Interviewer: A tryptophan in a loop of the target stands out at this site. The target is orotate phosphoribosyltransferase from Eggerthellales, possibly one domain of it, and the binder is a nanobody. Both are numbered sequentially, without an antibody scheme.

Target: MERAEVIDILTRMKALPEDVESLDSSAVTFDAYRLLEDPIVTNRIAVEALQQLPRNYKFDVVLAANEESKLLAYAIATSAWARFAYADLESGEGLTNGFRIDKDEKVLMVDTLVDEATSFEDMVDLIASKKAKNAGAVSVVALGEANPLSENFYPLLRF

Starting binder: EVQLQASGGGLVQPGGSLRLSCAASGIDRIIYAMSWYRQAPGKQREVVATITYDGRTDYQDSVEGRFTISRDMAKNTVYLQMNSLKPEDTAVYFCNAALSPYSDREYWGQGTQVTVSS

How do they meet?

Designer: Every structure and outcome here is computed, with no experiment behind it. All three binder CDR loops gather around that tryptophan, Trp81, and CDR3 also reaches the target's Leu50, Lys58 to Asp60, Ala80 and Lys106. Each step mutates the running best and is compared with it.

Interviewer: Would you expect Ile30Val/Pro101Tyr to loosen the binder's hold?

Designer: Yes, the predicted hold loosens. Ile30 in CDR1 and Pro101 in CDR3 both rest against the target's Trp81. Valine shortens one contact while tyrosine replaces a rigid residue with a bulky one. No reliable pose emerges, and either could be responsible.

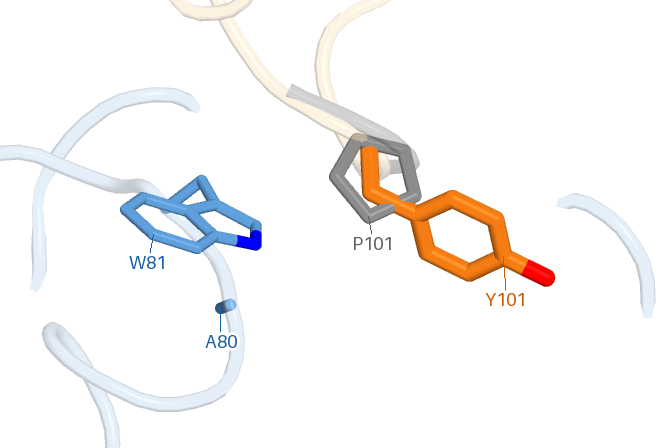
Pro101Tyr beside the target's Ala80 and Trp81, with the old side chain gray, the new one orange and target residues blue. In every panel, a dashed line is a polar contact in that particular model; only those that persist from model to model count as bonds in the text.

Interviewer: Is Arg29Asp/Tyr102Val an upgrade?

Designer: No, a predicted downgrade, with uncertain docking. The binder's Arg29 hydrogen-bonds to the backbone of the target's Trp81, and aspartate lacks its reach and donor groups. Tyr102 in CDR3 lies against the target's Leu50, Phe59 and Ala80, a hydrophobic patch that valine probably covers less well.

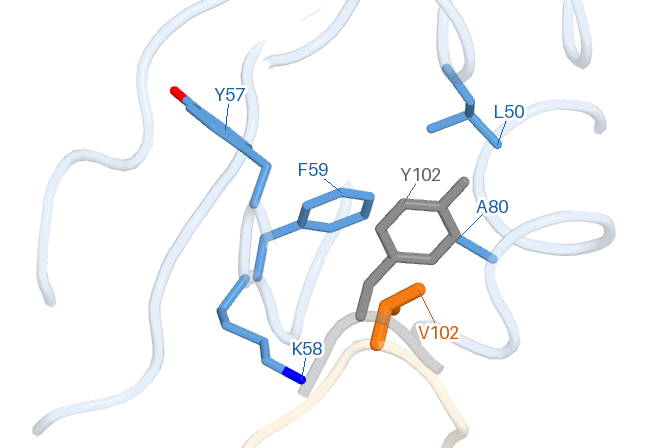
Tyr102Val with the target's Leu50, Phe59 and Ala80.

Interviewer: If the binder carried Leu99Gly/Tyr102Val, would binding get stronger?

Designer: No, modelled binding weakens sharply, and the binder finds no convincing position. Its Leu99 only grazes the target's Trp81, but glycine there may slacken CDR3 just as the loop loses its ring at 102.

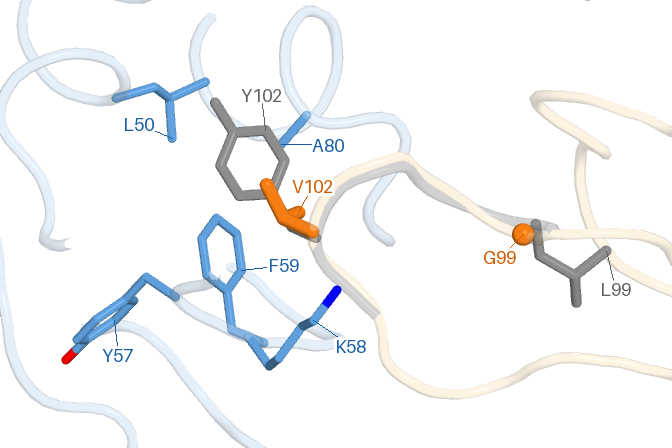
Leu99Gly/Tyr102Val with the target's Leu50, Phe59 and Ala80.

Interviewer: Does Leu99Ile/Pro101His cost us anything?

Designer: Yes, predicted binding drops. Isoleucine branches closer to the backbone, and histidine removes the proline lying against the target's Trp81. Either might reshape CDR3, though the pose is too doubtful to tell.

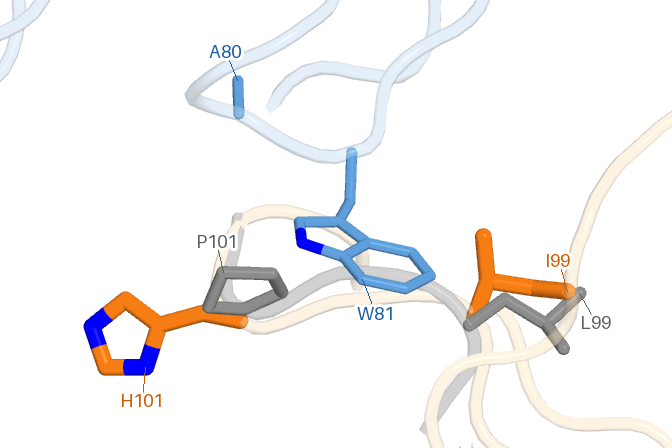
Leu99Ile/Pro101His near the target's Ala80 and Trp81.

Interviewer: Give me a call on Ser103Thr/Arg105His: keep, cut or indifferent?

Designer: Cut; computed binding worsens, without a dependable pose. In CDR3, Ser103 hydrogen-bonds to the target's Asp60, while Arg105 skims a mostly acidic area including the target's Asp60 and Glu105. Threonine's extra methyl may crowd the bond, or the positive charge may be missed.

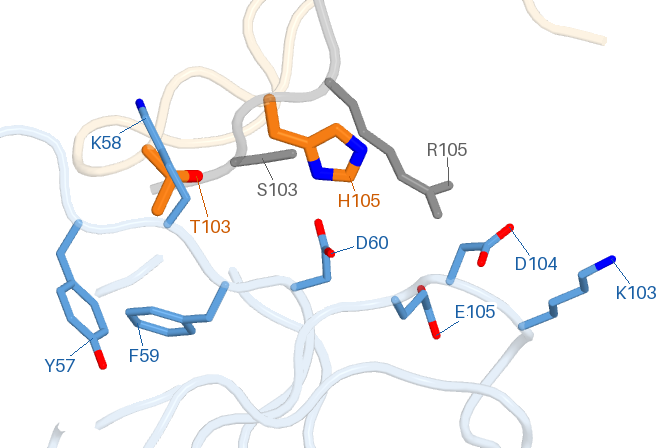
Ser103Thr/Arg105His laid onto the earlier design's pose, near the target's Asp60, Asp104 and Glu105.

Interviewer: Will the target be bound less tightly after Ser100Asn/Arg105Asp?

Designer: Yes, less tightly in the prediction, and the placement is unclear. The binder's Ser100 hydrogen-bonds to the backbone of the target's Ala80 and touches Trp81, where asparagine may be too large. Aspartate at 105 could also be repelled by the target's nearby acids.

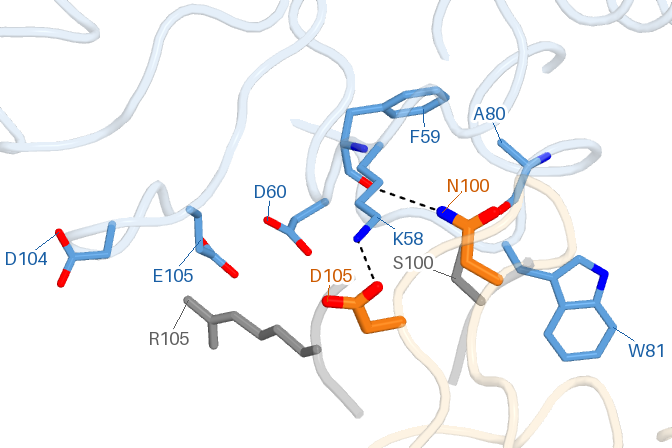
Ser100Asn/Arg105Asp with the target's Asp60, Ala80, Trp81 and Glu105.

Interviewer: Would you expect Tyr102Val alone to loosen the hold?

Designer: Yes, the modelled hold loosens and the pose becomes unreliable. Tyr102 makes a backbone-to-backbone hydrogen bond with the target's Phe59. Valine could in principle keep that, so the lost ring probably matters. The steeper fall with Leu99Gly/Tyr102Val suggests the glycine does harm too.

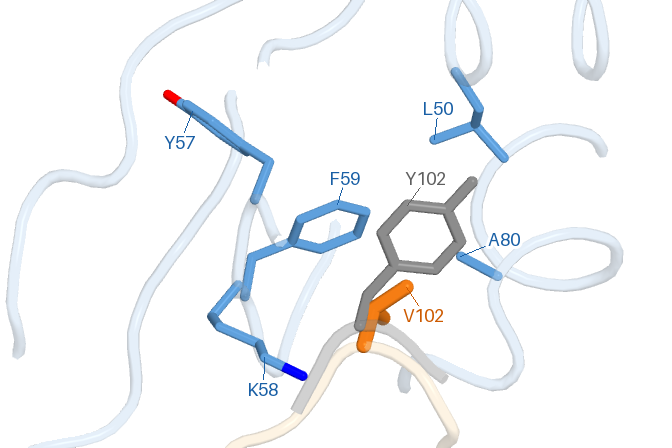
Tyr102Val alone, facing the target's Leu50, Phe59 and Ala80.

Interviewer: Is Tyr102Gly an upgrade?

Designer: No, a large predicted downgrade, with no trustworthy docking. Glycine offers no side chain to the target's Leu50, Phe59 and Ala80, and it adds flexibility. Valine at least retains some hydrophobic surface, which may explain its smaller loss.

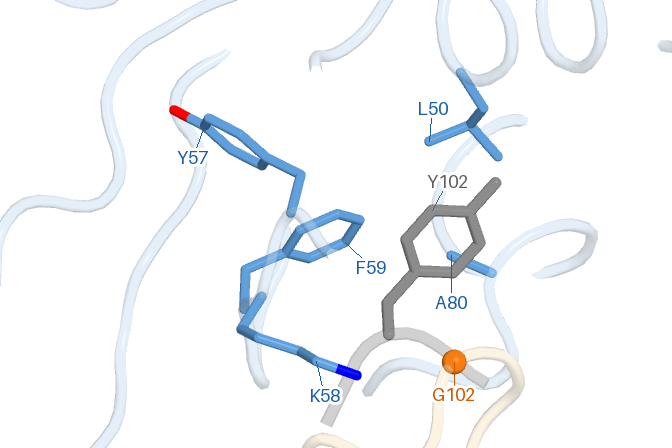
Tyr102Gly laid onto the earlier design's pose, by the target's Leu50, Phe59 and Ala80.

Interviewer: With Asp104Gln, would binding get stronger?

Designer: No, it is expected to weaken. The binder's Asp104, in CDR3, lies against the target's Lys58 and forms a salt bridge with its Lys106. The new pose is uncertain, but glutamine is neutral, so this spot probably wants a negative charge.

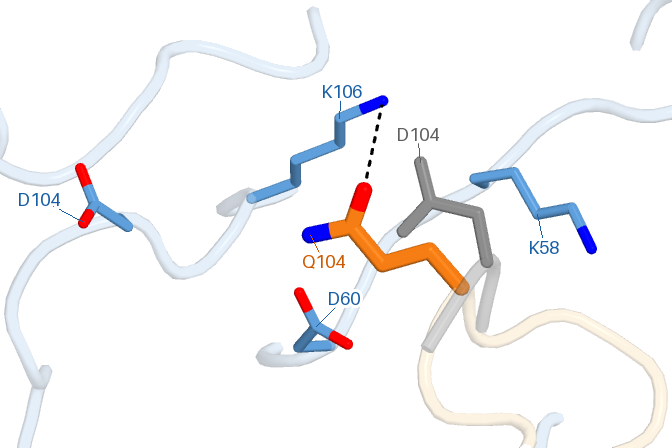
Asp104Gln near the target's Lys58 and Lys106.

Interviewer: Does Tyr53Leu/Tyr102Lys cost us anything?

Designer: Yes, some predicted binding is lost, along with a clear pose. Leucine removes the CDR2 ring that meets the target's Trp81, and lysine brings a charge to the hydrophobic patch. I can't separate their effects.

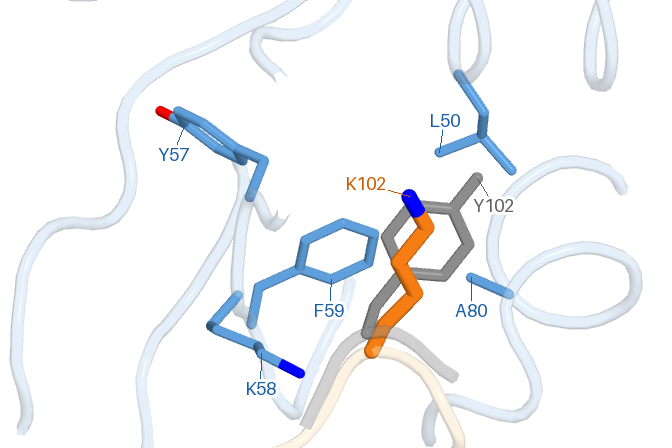
Tyr102Lys with the target's Leu50, Phe59 and Ala80.

Interviewer: Your call on Tyr32Pro: keep, cut or indifferent?

Designer: Keep; predicted binding improves, making this the running best. Proline touches the target's Trp81, as the tyrosine does. The binder's Ala33 now joins that contact and its Ile30 leaves. Proline restricts the backbone, so it may set CDR1 in a shape that better suits the tryptophan's flat ring.

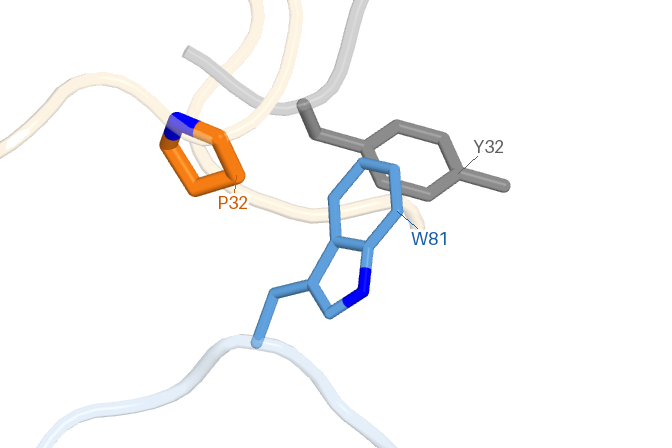
Tyr32Pro against the target's Trp81.

Interviewer: On that design, will the target be bound less tightly after Tyr102Arg?

Designer: Yes, far less tightly by prediction, and no credible pose remains. Arginine is large, but its charged tip is presumably a poor replacement for an aromatic ring against the target's Leu50, Phe59 and Ala80. Size alone seems insufficient.

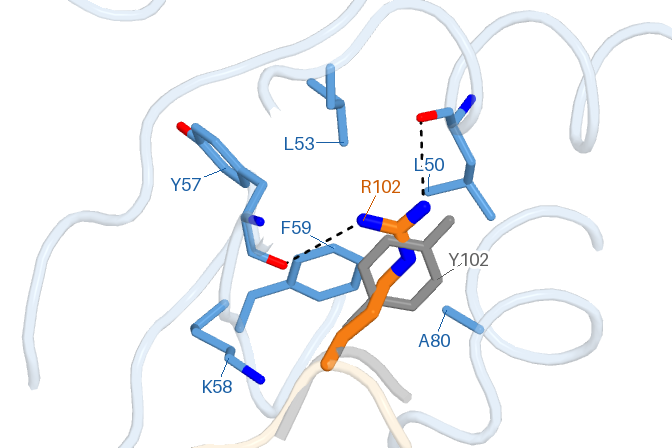
Tyr102Arg with the target's Leu50, Leu53, Phe59 and Ala80.

Interviewer: Would you expect Tyr53Asp/Arg56Ser to loosen the hold?

Designer: Yes, the computed hold loosens. Both sit in CDR2. Aspartate fails to keep the tyrosine's contact with the target's Trp81, while position 56 makes no lasting contact before or after. The lost ring is the likelier cause, though it isn't isolated.

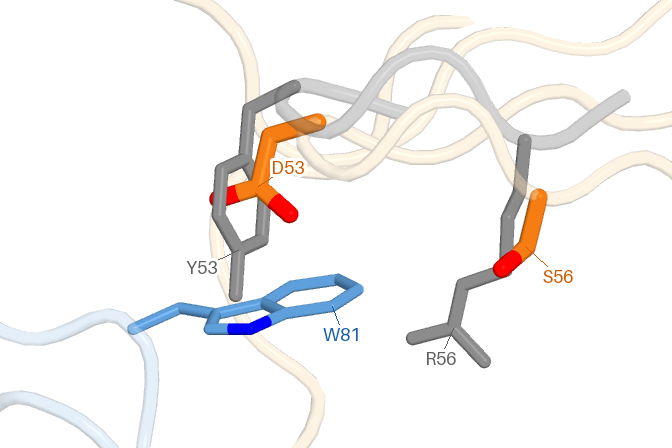
Tyr53Asp/Arg56Ser with the target's Trp81.

Interviewer: Is Leu99Phe/Ser100Gly an upgrade?

Designer: Yes, a predicted upgrade, and it becomes the running best. Phe99 only brushes the target's Ala80 and Trp81. Gly100 gives up the serine's hydrogen bond to Ala80 and most of its contact with Trp81, and the binder's Pro101 leaves that ring too. In CDR1, Arg29 gains contact with the target's Arg83, while Asp28 approaches the target's similarly charged Asp102. These contacts don't readily explain the gain; perhaps the two mutations together let the loops reseat.

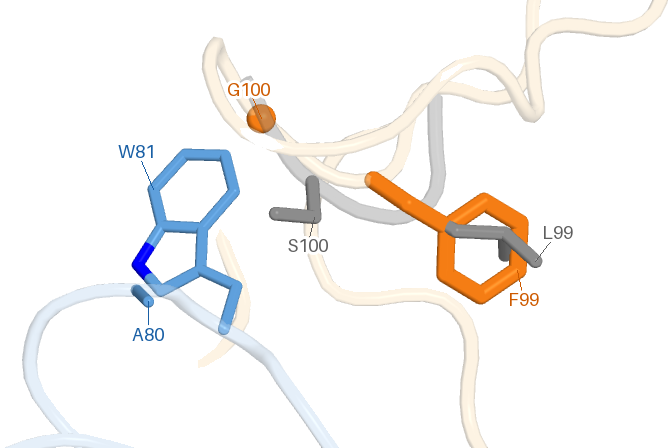
Leu99Phe/Ser100Gly beside the target's Ala80 and Trp81.

Interviewer: If that binder carried Ser103Lys, would binding get stronger?

Designer: No, predicted binding falls steeply and the docking is unresolved. The binder's Ser103 now only skims the target's Lys58, Phe59 and Asp60. Lysine might seem a partner for Asp60, but it may crowd the neighboring Tyr102 on the binder or be repelled by the target's Lys58.

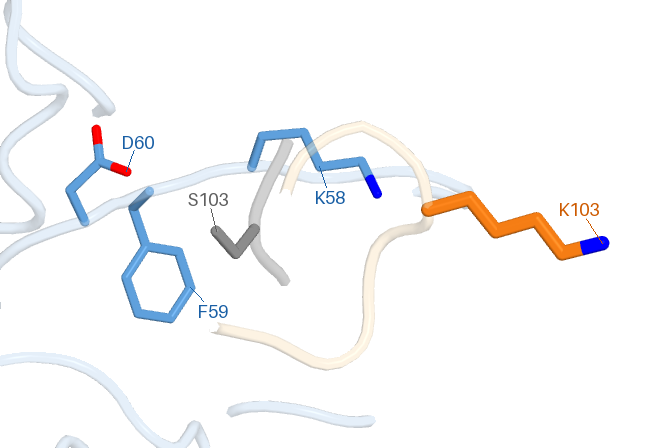
Ser103Lys laid onto the earlier design's pose, by the target's Lys58, Phe59 and Asp60.

Interviewer: Which design comes out best overall?

Designer: The one carrying Tyr32Pro/Leu99Phe/Ser100Gly. Its predicted binding is far better than the start's, though confidence in the interface is only moderate.

Final binder: EVQLQASGGGLVQPGGSLRLSCAASGIDRIIPAMSWYRQAPGKQREVVATITYDGRTDYQDSVEGRFTISRDMAKNTVYLQMNSLKPEDTAVYFCNAAFGPYSDREYWGQGTQVTVSS

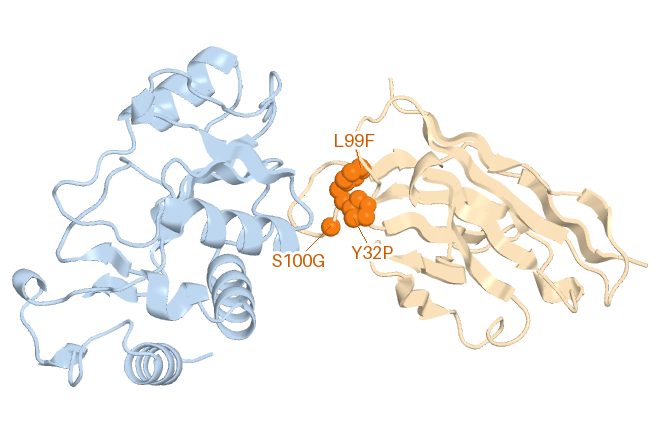
The whole final complex, with the target pale blue, the binder pale orange and side chains that differ from the start as orange spheres.

Interviewer: So what does this target want from a binder?

Designer: The predictions favor a close fit around its Trp81, supplied by the binder's Pro32, Ala33, Thr52 and Tyr53, with Arg29 bonding to the tryptophan's backbone. They favor tyrosine at binder position 102, covering the target's Leu50, Phe59 and Ala80 and hydrogen-bonding to the backbones of Leu50 and Phe59. Around that tyrosine, they favor Phe99 and Gly100 as a pair, Pro101 with its backbone bond to the target's Lys58, a small serine at 103, and an acid at 104 for the target's Lys106. The binder's Asp28 adds a salt bridge to the target's Arg100.

They disfavor small or positively charged replacements for the binder's Tyr102, lysine at 103 and neutralizing 104. On the less direct evidence of paired mutations, they also argue against glycine at 99 and against giving up Tyr53, Pro101 or Arg105.